The DNA-binding domain of a bacterial methylated-DNA-[protein]-cysteine S-methyltransferase posed a problem of mixed chemistry. Acidic, basic and aromatic side chains lay close together on its helices and loops, and a binder had to accommodate them all on one surface.

Target: MNDFFEQVYAIVGKIPYGKVVSYGEISWMLGRPRSAREVGRAMRFCPEKLPCHRVVRADGSITGDSHAEVRKILLENEGITFLPGGRVDMKTHRWSG

Starting nanobody: QVQLVESGGGLVQAGASLRLSCAASGSILEYITYDIGWYRQAPGKQRELVAAIGMTTDRTNYADSVKGRFTISRDRAKNMVYLQMNSLKPEDTAVYYCNFDIGDPEDSYESWGQGTQVTVSS

Co-folded model of the target and the binder:
């Protein structure tokens, strides 16, 4: 686990209930703009104790892996609304930090 | 599609100032989160990020080589991004490009203009 990954997880742990943030916005919060790919790498190993489901793609879509439906349910349980086409309503639910 | 047009380059003496402009048009407003950055490329070198501004968060970031001399800013009403370049040095000589990026871990949607030449003579 490298220092960058730990910095990503620190941000993830601060995302409030009912809010989301994009991978790119996390890279900006860390002072490393345009590092969304590296944030994505860190998120593959996101500790289960953290609200990893609150990190979404820039367009509000949920990364499509075997756990994508579980993440959607977790977000819905927090009151997060989805637009037609299955994307999070980022205008309403984005956390600005 | 997002279209970006750079302008404002030229030939100047060391110590002078220039202001570059990046006009953005097309579908850029369809993106909720994105940034616009200025890159530069000197002959025989790779493009390097000079400055970036987050279009939804107003965060800025600068390369160490330009901190304190360059300022990135924007006019949201006109969809313009500016790079104010002060205290120019010969090593700032390059073609300057503005670039749009959506900050996605899997998709690299980028749009580049043709660039504007900045030449700083000693």
């Amino acid at each position: 686990m490298n220092d960058f990954f730990e910095q990503v997880y620190a941000i993830v742990g601060k995302i409030p209930y009912g809010k989301v943030v994009s991978y790119g916005e996390i890279s900006w919060m860390l002072g490393r703009p345009r590092s969304a790919r590296e944030v994505g790498r860190a998120m593959r190993f996101c500790p289960e104790k953290l609200p990893c489901h609150r990190v979404v793609r820039a367009d509000g879509s949920i990364t499509g892996d075997s756990h994508a439906e579980v993440r959607k349910i977790l977000l819905e349980n927090e009151g997060i609304t989805f637009l037609p086409g299955g994307r999070v309503d980022m205008k309403t639910h984005r956390w600005s930090g | 599609q997002v279209q970006l047009v750079e302008s404002g380059g030229g030939l100047v003496q060391a110590g002078a100032s220039l202001r570059l402009s990046c006009a953005a048009s097309g579908s850029i407003l369809e993106y909720i989160t994105y940034d616009i950055g200025w890159y530069r490329q000197a002959p025989g070198k790779q493009r390097e990020l000079v400055a970036a501004i987050g279009m939804t968060t107003d965060r800025t970031n600068y390369a160490d080589s330009v901190k304190g001399r360059f300022t990135i800013s924007r006019d949201r009403a006109k969809n313009m991004v500016y790079l104010q370049m002060n205290s120019l040095k010969p090593e700032d000589t390059a073609v300057y490009y503005c670039n749009f990026d959506i900050g996605d871990p899997e998709d690299s949607y980028e749009s580049w203009g043709q660039g504007t030449q900045v030449t700083v003579s000693s």

All structures and outcomes here were computed rather than measured. Numbering runs sequentially along each chain. Each mutant was compared with its template, the best design so far, and its mutations were carried forward only where stated.

## Positions 61 and 102

Predicted affinity declined with Asn61→Val/Ile102→Phe. In CDR2, Asn61 had hydrogen-bonded to the backbone of target Gly31 and rested on target Pro33, while Ile102 in CDR3 had only grazed target Ala58. Valine lacks a hydrogen-bonding side chain, but the mutant could not be placed reliably, and neither mutation could be blamed alone.

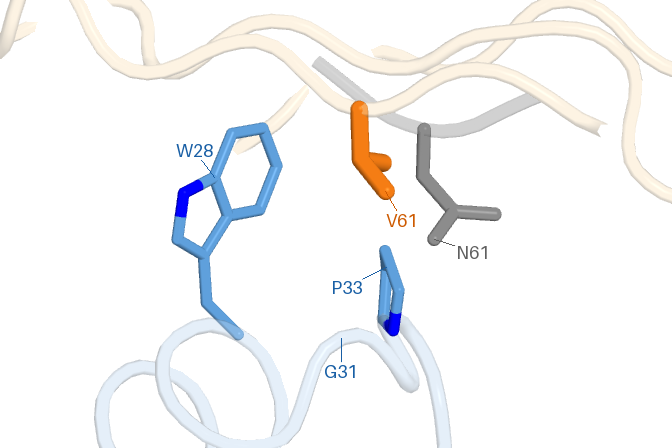
Asn61→Val near target Trp28, Gly31 and Pro33, with the old side chain gray, the new one orange and target residues blue. Only one of the repeated predictions is pictured each time, with dashes for its possible hydrogen bonds; the description keeps to bonds found in a majority of the models.

## Position 103

By the model's reckoning, Gly103→Asn made a far stronger binder, which became the template. This CDR3 glycine had offered just a backbone hydrogen bond to target Gly24. Asparagine bonded to the target's Ser27 and to its backbone at Gly24, Ser35 and Ala36, and leaned on its Arg34. An amide both donates and accepts hydrogen bonds, which probably suited this polar niche.

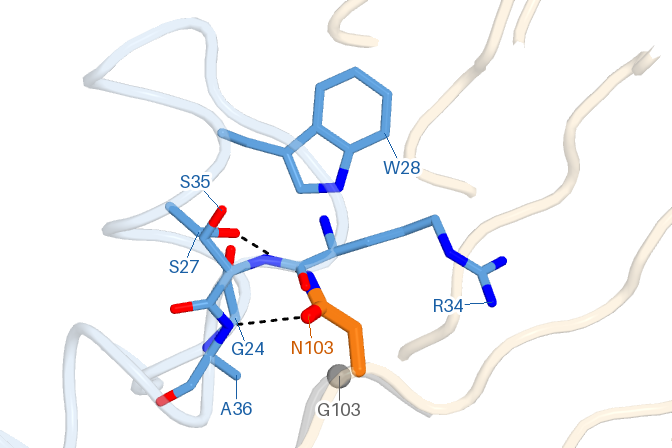
Gly103→Asn among target Gly24, Ser27, Arg34, Ser35 and Ala36.

## Position 32

In the Ile32→Pro mutant, predicted recognition was essentially unchanged. This CDR1 position traded packing on target Met90 for packing on target Asp59, and binder Asp107 regained a salt bridge to target Arg57. Gains and losses apparently balanced.

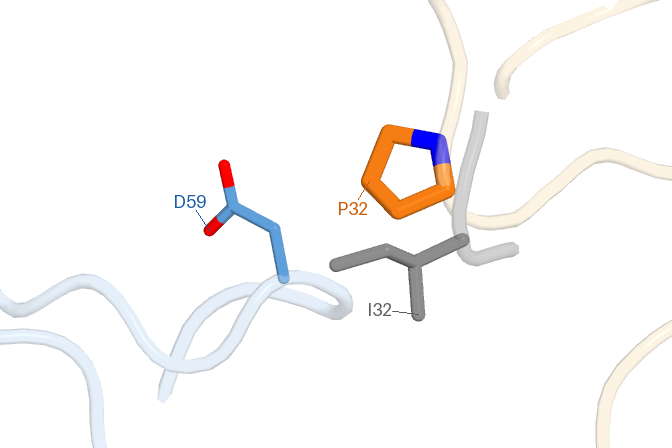
Ile32→Pro beside target Asp59, with the old binder laid onto the new pose.

## Position 35

Computed affinity fell steeply with Asp35→Ile. The CDR1 aspartate had both packed against target Trp28 and hydrogen-bonded to it. No dependable pose emerged for the mutant, but a hydrocarbon side chain could not have kept that bond, a plausible source of the loss.

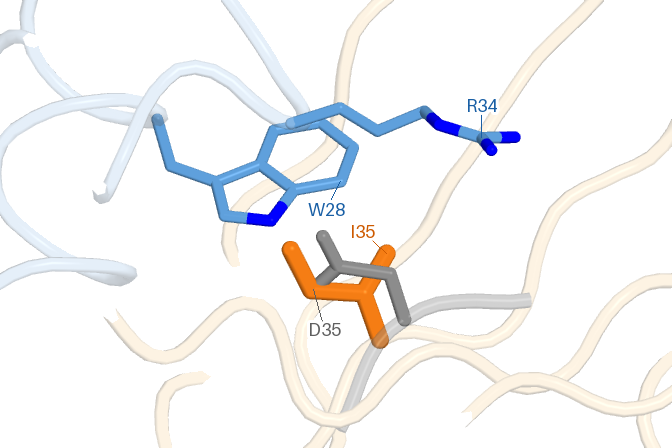
Asp35→Ile near target Trp28 and Arg34.

## Position 105

The model rated Pro105→Leu a weaker binder than the template. The CDR3 proline had fitted against target Tyr23 and Ala36, whereas leucine kept only Tyr23. The compact ring seemed to match these helices better than a longer, flexible chain.

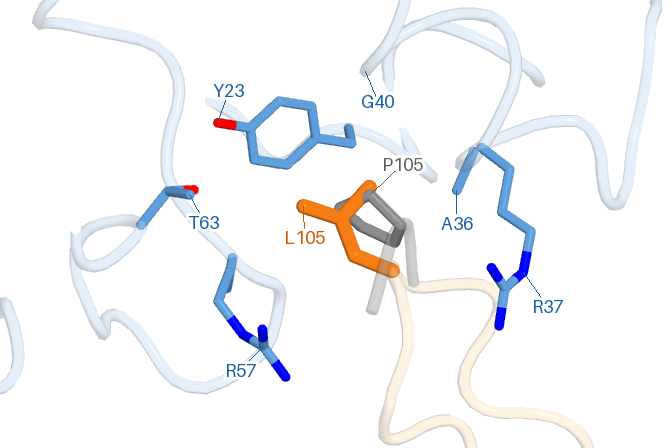
Pro105→Leu near target Tyr23, Ala36 and Gly40.

## Position 56

With Thr56→Ser, modelled recognition was better, and this mutant became the template. The CDR2 threonine had simply rested on target Arg94. Serine kept that contact, added a backbone hydrogen bond to it, and packed and hydrogen-bonded with target Glu25, which binder Thr57 and Arg59 released. Shedding a methyl group may have let the hydroxyl approach the carboxylate.

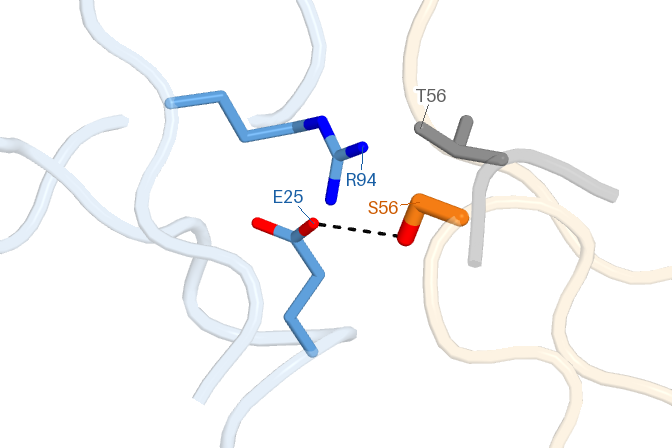
Thr56→Ser beside target Glu25 and Arg94.

## Position 104

Predicted affinity dropped sharply with Asp104→Ser. The CDR3 aspartate had formed a salt bridge with target Arg57 and a hydrogen bond to the backbone of target Ala58, packing against both. The mutant's pose was uncertain, but a short, neutral serine presumably could not replace that anchor.

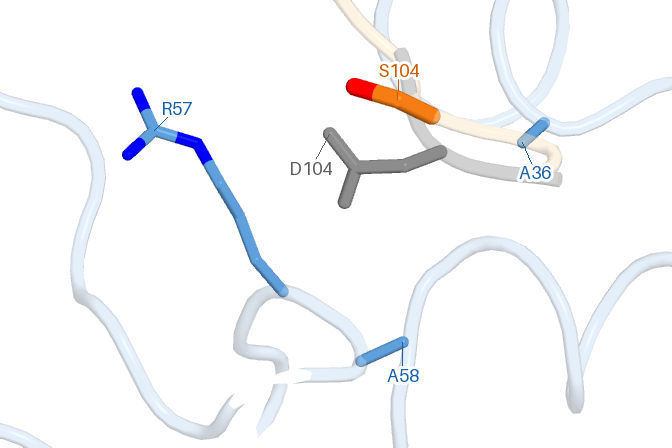
Asp104→Ser near target Ala36, Arg57 and Ala58.

## Position 32 revisited

Ile32→Val was computed to bind more weakly than the template. Isoleucine had reached target Met90 and Lys91; the shorter valine met target Asp59 instead, and binder Ser56 stopped packing on target Arg94. Proline had earlier left Met90 without penalty, so that loss alone was an incomplete explanation.

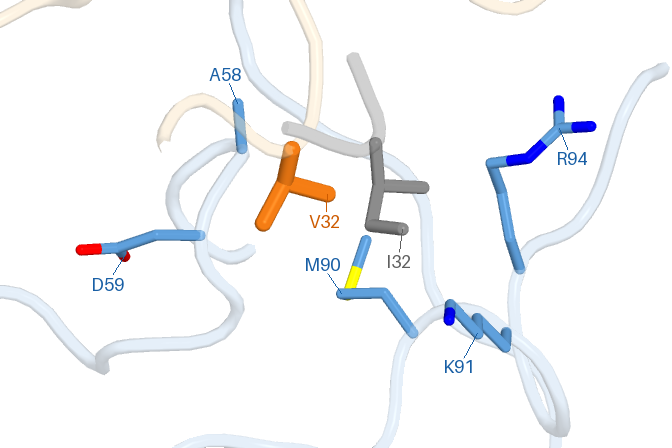
Ile32→Val among target Asp59, Met90, Lys91 and Arg94.

## Positions 36 and 56

In the Ile36→Leu/Ser56→Arg mutant, predicted recognition was poorer. Either side chain at CDR1 position 36 merely brushed target Arg34. Arginine at 56 still lay against target Arg94 but lost serine's hydrogen bonds to it and to target Glu25, making it the likelier cause, though the pair did not isolate it.

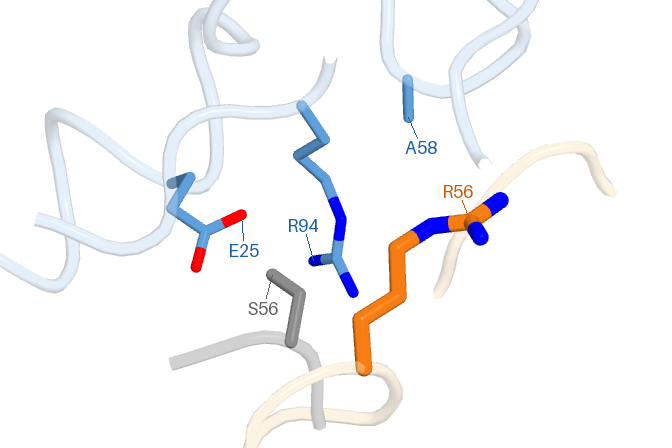
Ser56→Arg near target Glu25, Ala58 and Arg94.

## Position 60

Computed affinity stayed about level with Thr60→Gln. Both side chains only skimmed target Trp28, so this CDR2 position probably had little to gain or lose from the exchange.

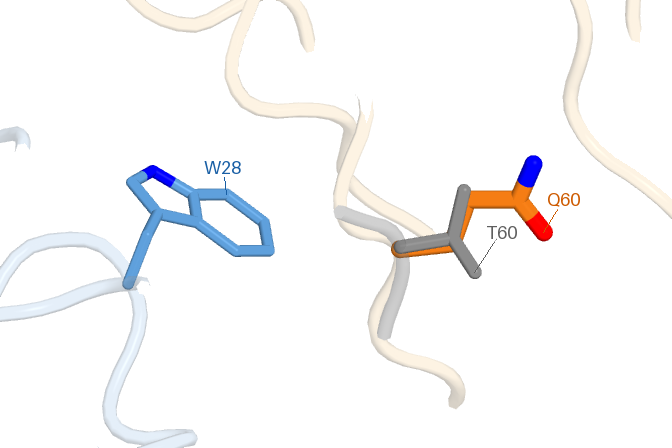
Thr60→Gln near target Trp28.

## Position 104 revisited

By the model's estimate, Asp104→Gly gave a far weaker binder. Glycine surrendered the hold on target Arg57 and Ala58 and scarcely reached target Ala36 and Arg37. Together with the serine mutant, this suggested a need for the carboxylate.

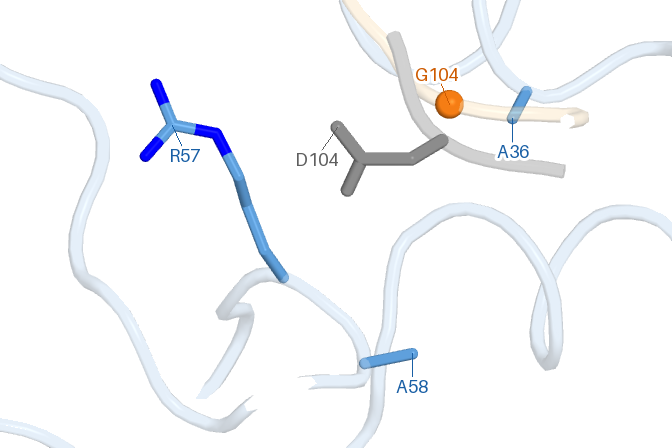
Asp104→Gly near target Ala36, Arg57 and Ala58.

## Positions 33 and 54

Modelled recognition was poorer in the Thr33→Glu/Gly54→Leu mutant. Leucine in CDR2 packed against target Trp28, which glycine had hardly reached, though binder Asp35 lost its hydrogen bond there. In CDR1, glutamate bonded to target Ser22 but gave up threonine's bond to the backbone of target Ala58 and brought negative charge close to target Glu25. Repulsion may have outweighed the added packing.

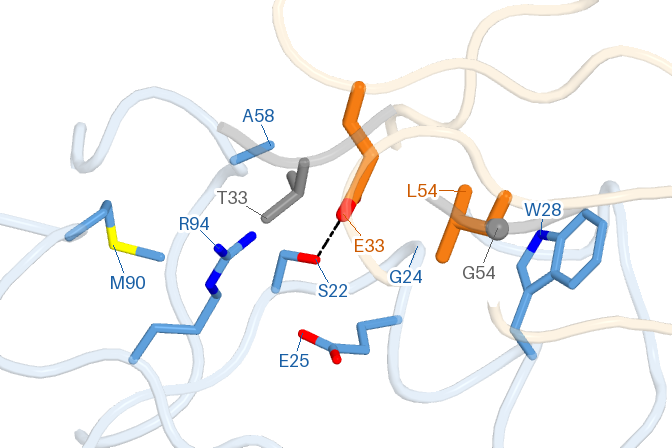
Thr33→Glu/Gly54→Leu among target Ser22, Glu25, Trp28 and Ala58.

## Position 56 revisited

Predicted affinity declined with Ser56→Arg alone. The hydrogen bonds to target Glu25 and Arg94 disappeared again, and the new positive charge sat close to Arg94. Bulk and repulsion probably both contributed, and no mutation at binder position 36 was needed for a decline.

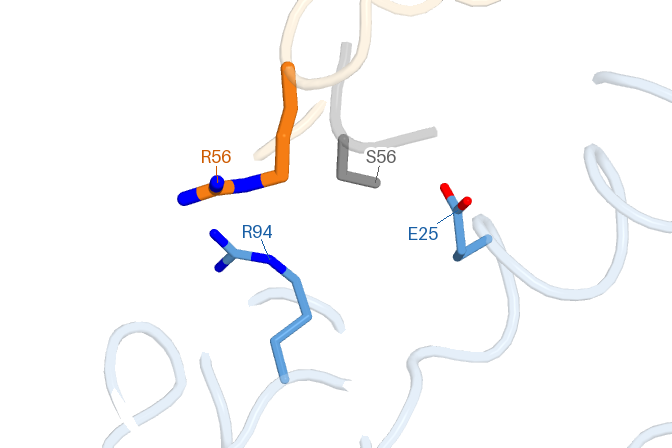
Ser56→Arg beside target Glu25 and Arg94.

## Positions 32 and 54

The model judged Ile32→Pro/Gly54→Leu a stronger binder, and both mutations entered the template. Proline let go of target Lys91 but kept Met90, packed against the target's Ala58 and Asp59, and made a backbone hydrogen bond to its Arg94. Leucine lay against target Glu25 and Trp28, apparently filling space left by glycine. Proline alone had been neutral on an earlier template, and leucine was never tried alone, so the credit belonged to the pair.

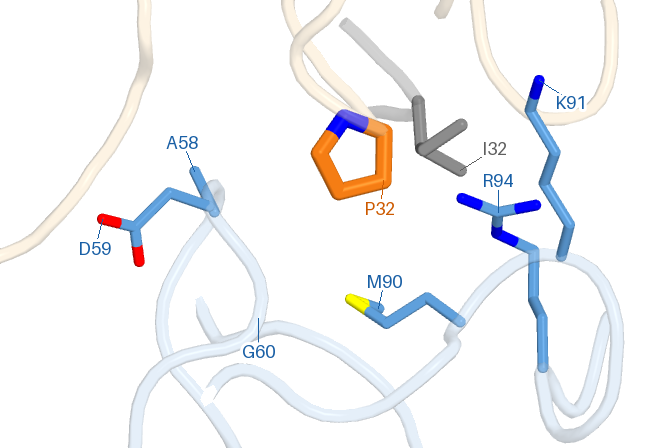
Ile32→Pro among target Ala58, Asp59, Met90 and Arg94.

## Position 105 revisited

With Pro105→Val, computed recognition was poorer. Valine retained target Tyr23 and reached target Arg57, but left the target's Ala36 and Gly40. As with leucine, hydrophobicity seemed no substitute for proline's shape and rigidity.

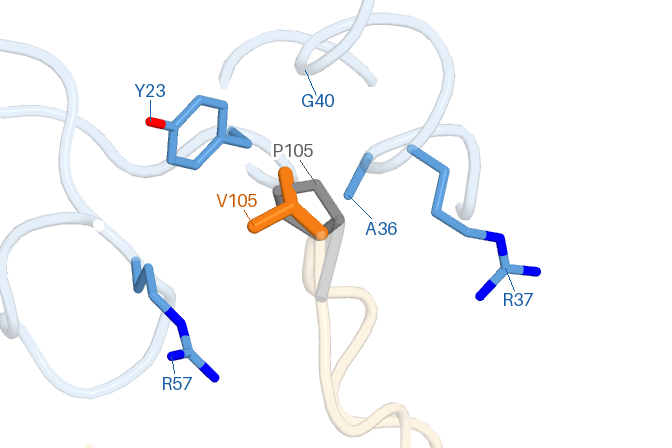
Pro105→Val near target Tyr23, Ala36, Gly40 and Arg57.

## Positions 33 and 103

Predicted affinity fell far below the template's with Thr33→Asp/Asn103→Tyr. Aspartate lost threonine's hydrogen bond to target Glu25. Tyrosine lay against target Gly24, Trp28 and Ala36 but forfeited asparagine's bonds to target Ser27, Ser35 and Ala36. Aromatic packing probably repaid little of the lost polar network, although the mutations' effects could not be separated.

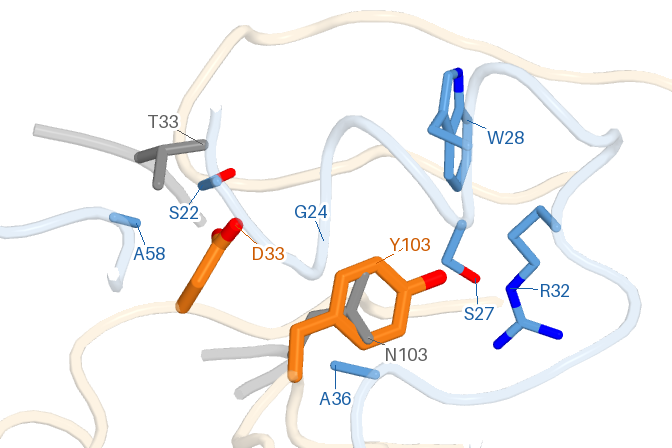
Thr33→Asp/Asn103→Tyr among target Gly24, Ser27, Trp28, Ala36 and Ala58.

## Position 54

Leu54→Phe was modelled as a far weaker binder. The ring met the same target residues as leucine, Glu25 and Trp28, but binder Tyr31, Pro32 and Thr33 lost their packing on target Asp59, Met90 and Glu25, respectively. The extra bulk may have displaced CDR1.

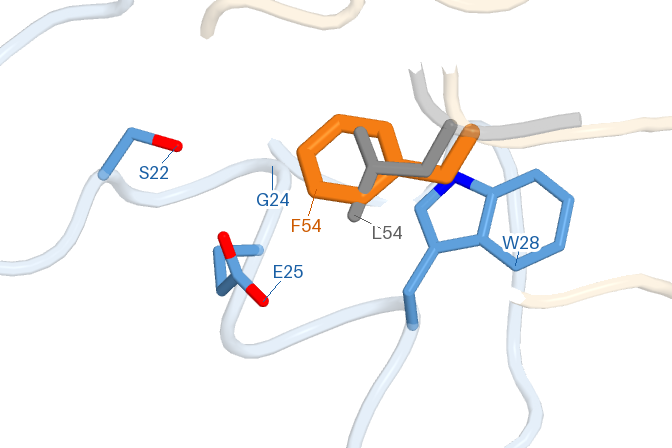
Leu54→Phe beside target Glu25 and Trp28.

## Positions 105 and 106

In the Pro105→Glu/Glu106→Asp mutant, predicted recognition was poorer. Both new CDR3 acids formed salt bridges with target Arg57, and Glu105 hydrogen-bonded to target Thr63. However, proline's fit against target Ala36 and Gly40 was gone, as was the packing of Glu106 on Arg57. The added polar contacts apparently did not compensate.

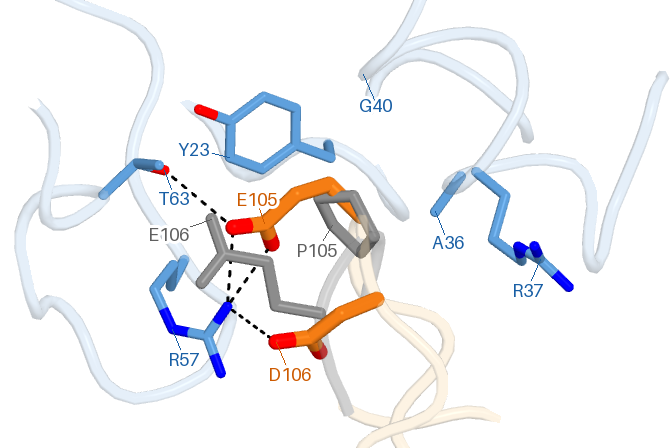
Pro105→Glu/Glu106→Asp near target Tyr23, Ala36, Gly40, Arg57 and Thr63.

## Position 31

Computed affinity declined with Tyr31→Arg. Both CDR1 side chains rested on target Asp59, but arginine formed no salt bridge despite its complementary charge. Binder Pro32 and Thr33 lost packing on target Ala58 and Glu25, respectively, hinting that the loop had shifted.

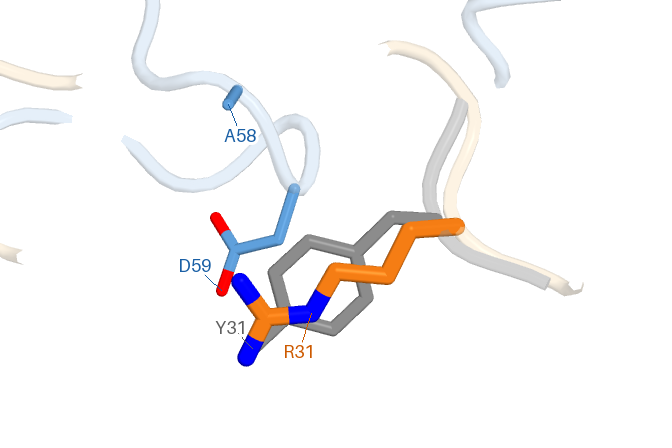
Tyr31→Arg beside target Ala58 and Asp59.

## The resulting interface

The best design carried Ile32→Pro/Gly54→Leu/Thr56→Ser/Gly103→Asn. It was predicted to bind far better than the starting nanobody, with a confidently modelled interface.

Final nanobody: QVQLVESGGGLVQAGASLRLSCAASGSILEYPTYDIGWYRQAPGKQRELVAAILMSTDRTNYADSVKGRFTISRDRAKNMVYLQMNSLKPEDTAVYYCNFDINDPEDSYESWGQGTQVTVSS

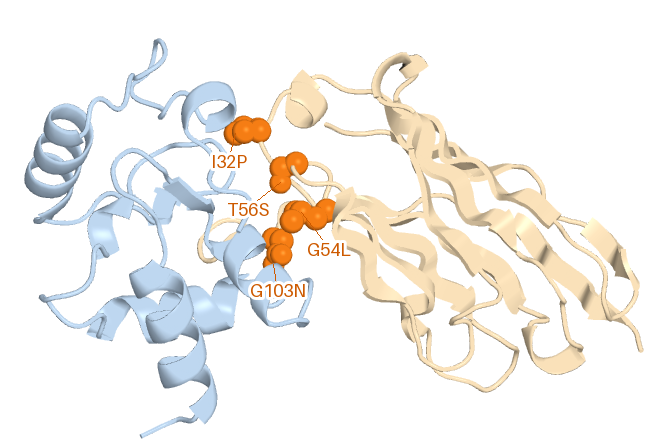
The whole final complex, with the target pale blue, the binder pale orange and the side chains that differ from the start as orange spheres.

In CDR3, the predictions favored an amide at 103 for target Ser27 and the nearby backbone, a carboxylate at 104 for target Arg57, and proline at 105 against target Tyr23, Ala36 and Gly40. Around target Glu25 and Trp28, they favored binder Thr33, the hydrogen-bonding Asp35, a small hydroxyl side chain at 56, and leucine at 54 paired with proline at 32. Binder Tyr39, Asn99, Asp101 and Glu110 surrounded target Arg34 with hydrogen bonds and negative charge, though none was varied.

The predictions disfavored removing the acid at binder position 35 or 104, replacing Pro105, or placing phenylalanine at 54, valine at 32, or arginine at 31 or 56. Acids at 33 and tyrosine at 103 also looked unfavorable, but were seen only in double mutants. Overall, the computed site rewarded close fit and well-placed hydrogen bonds more than added charge or bulk alone.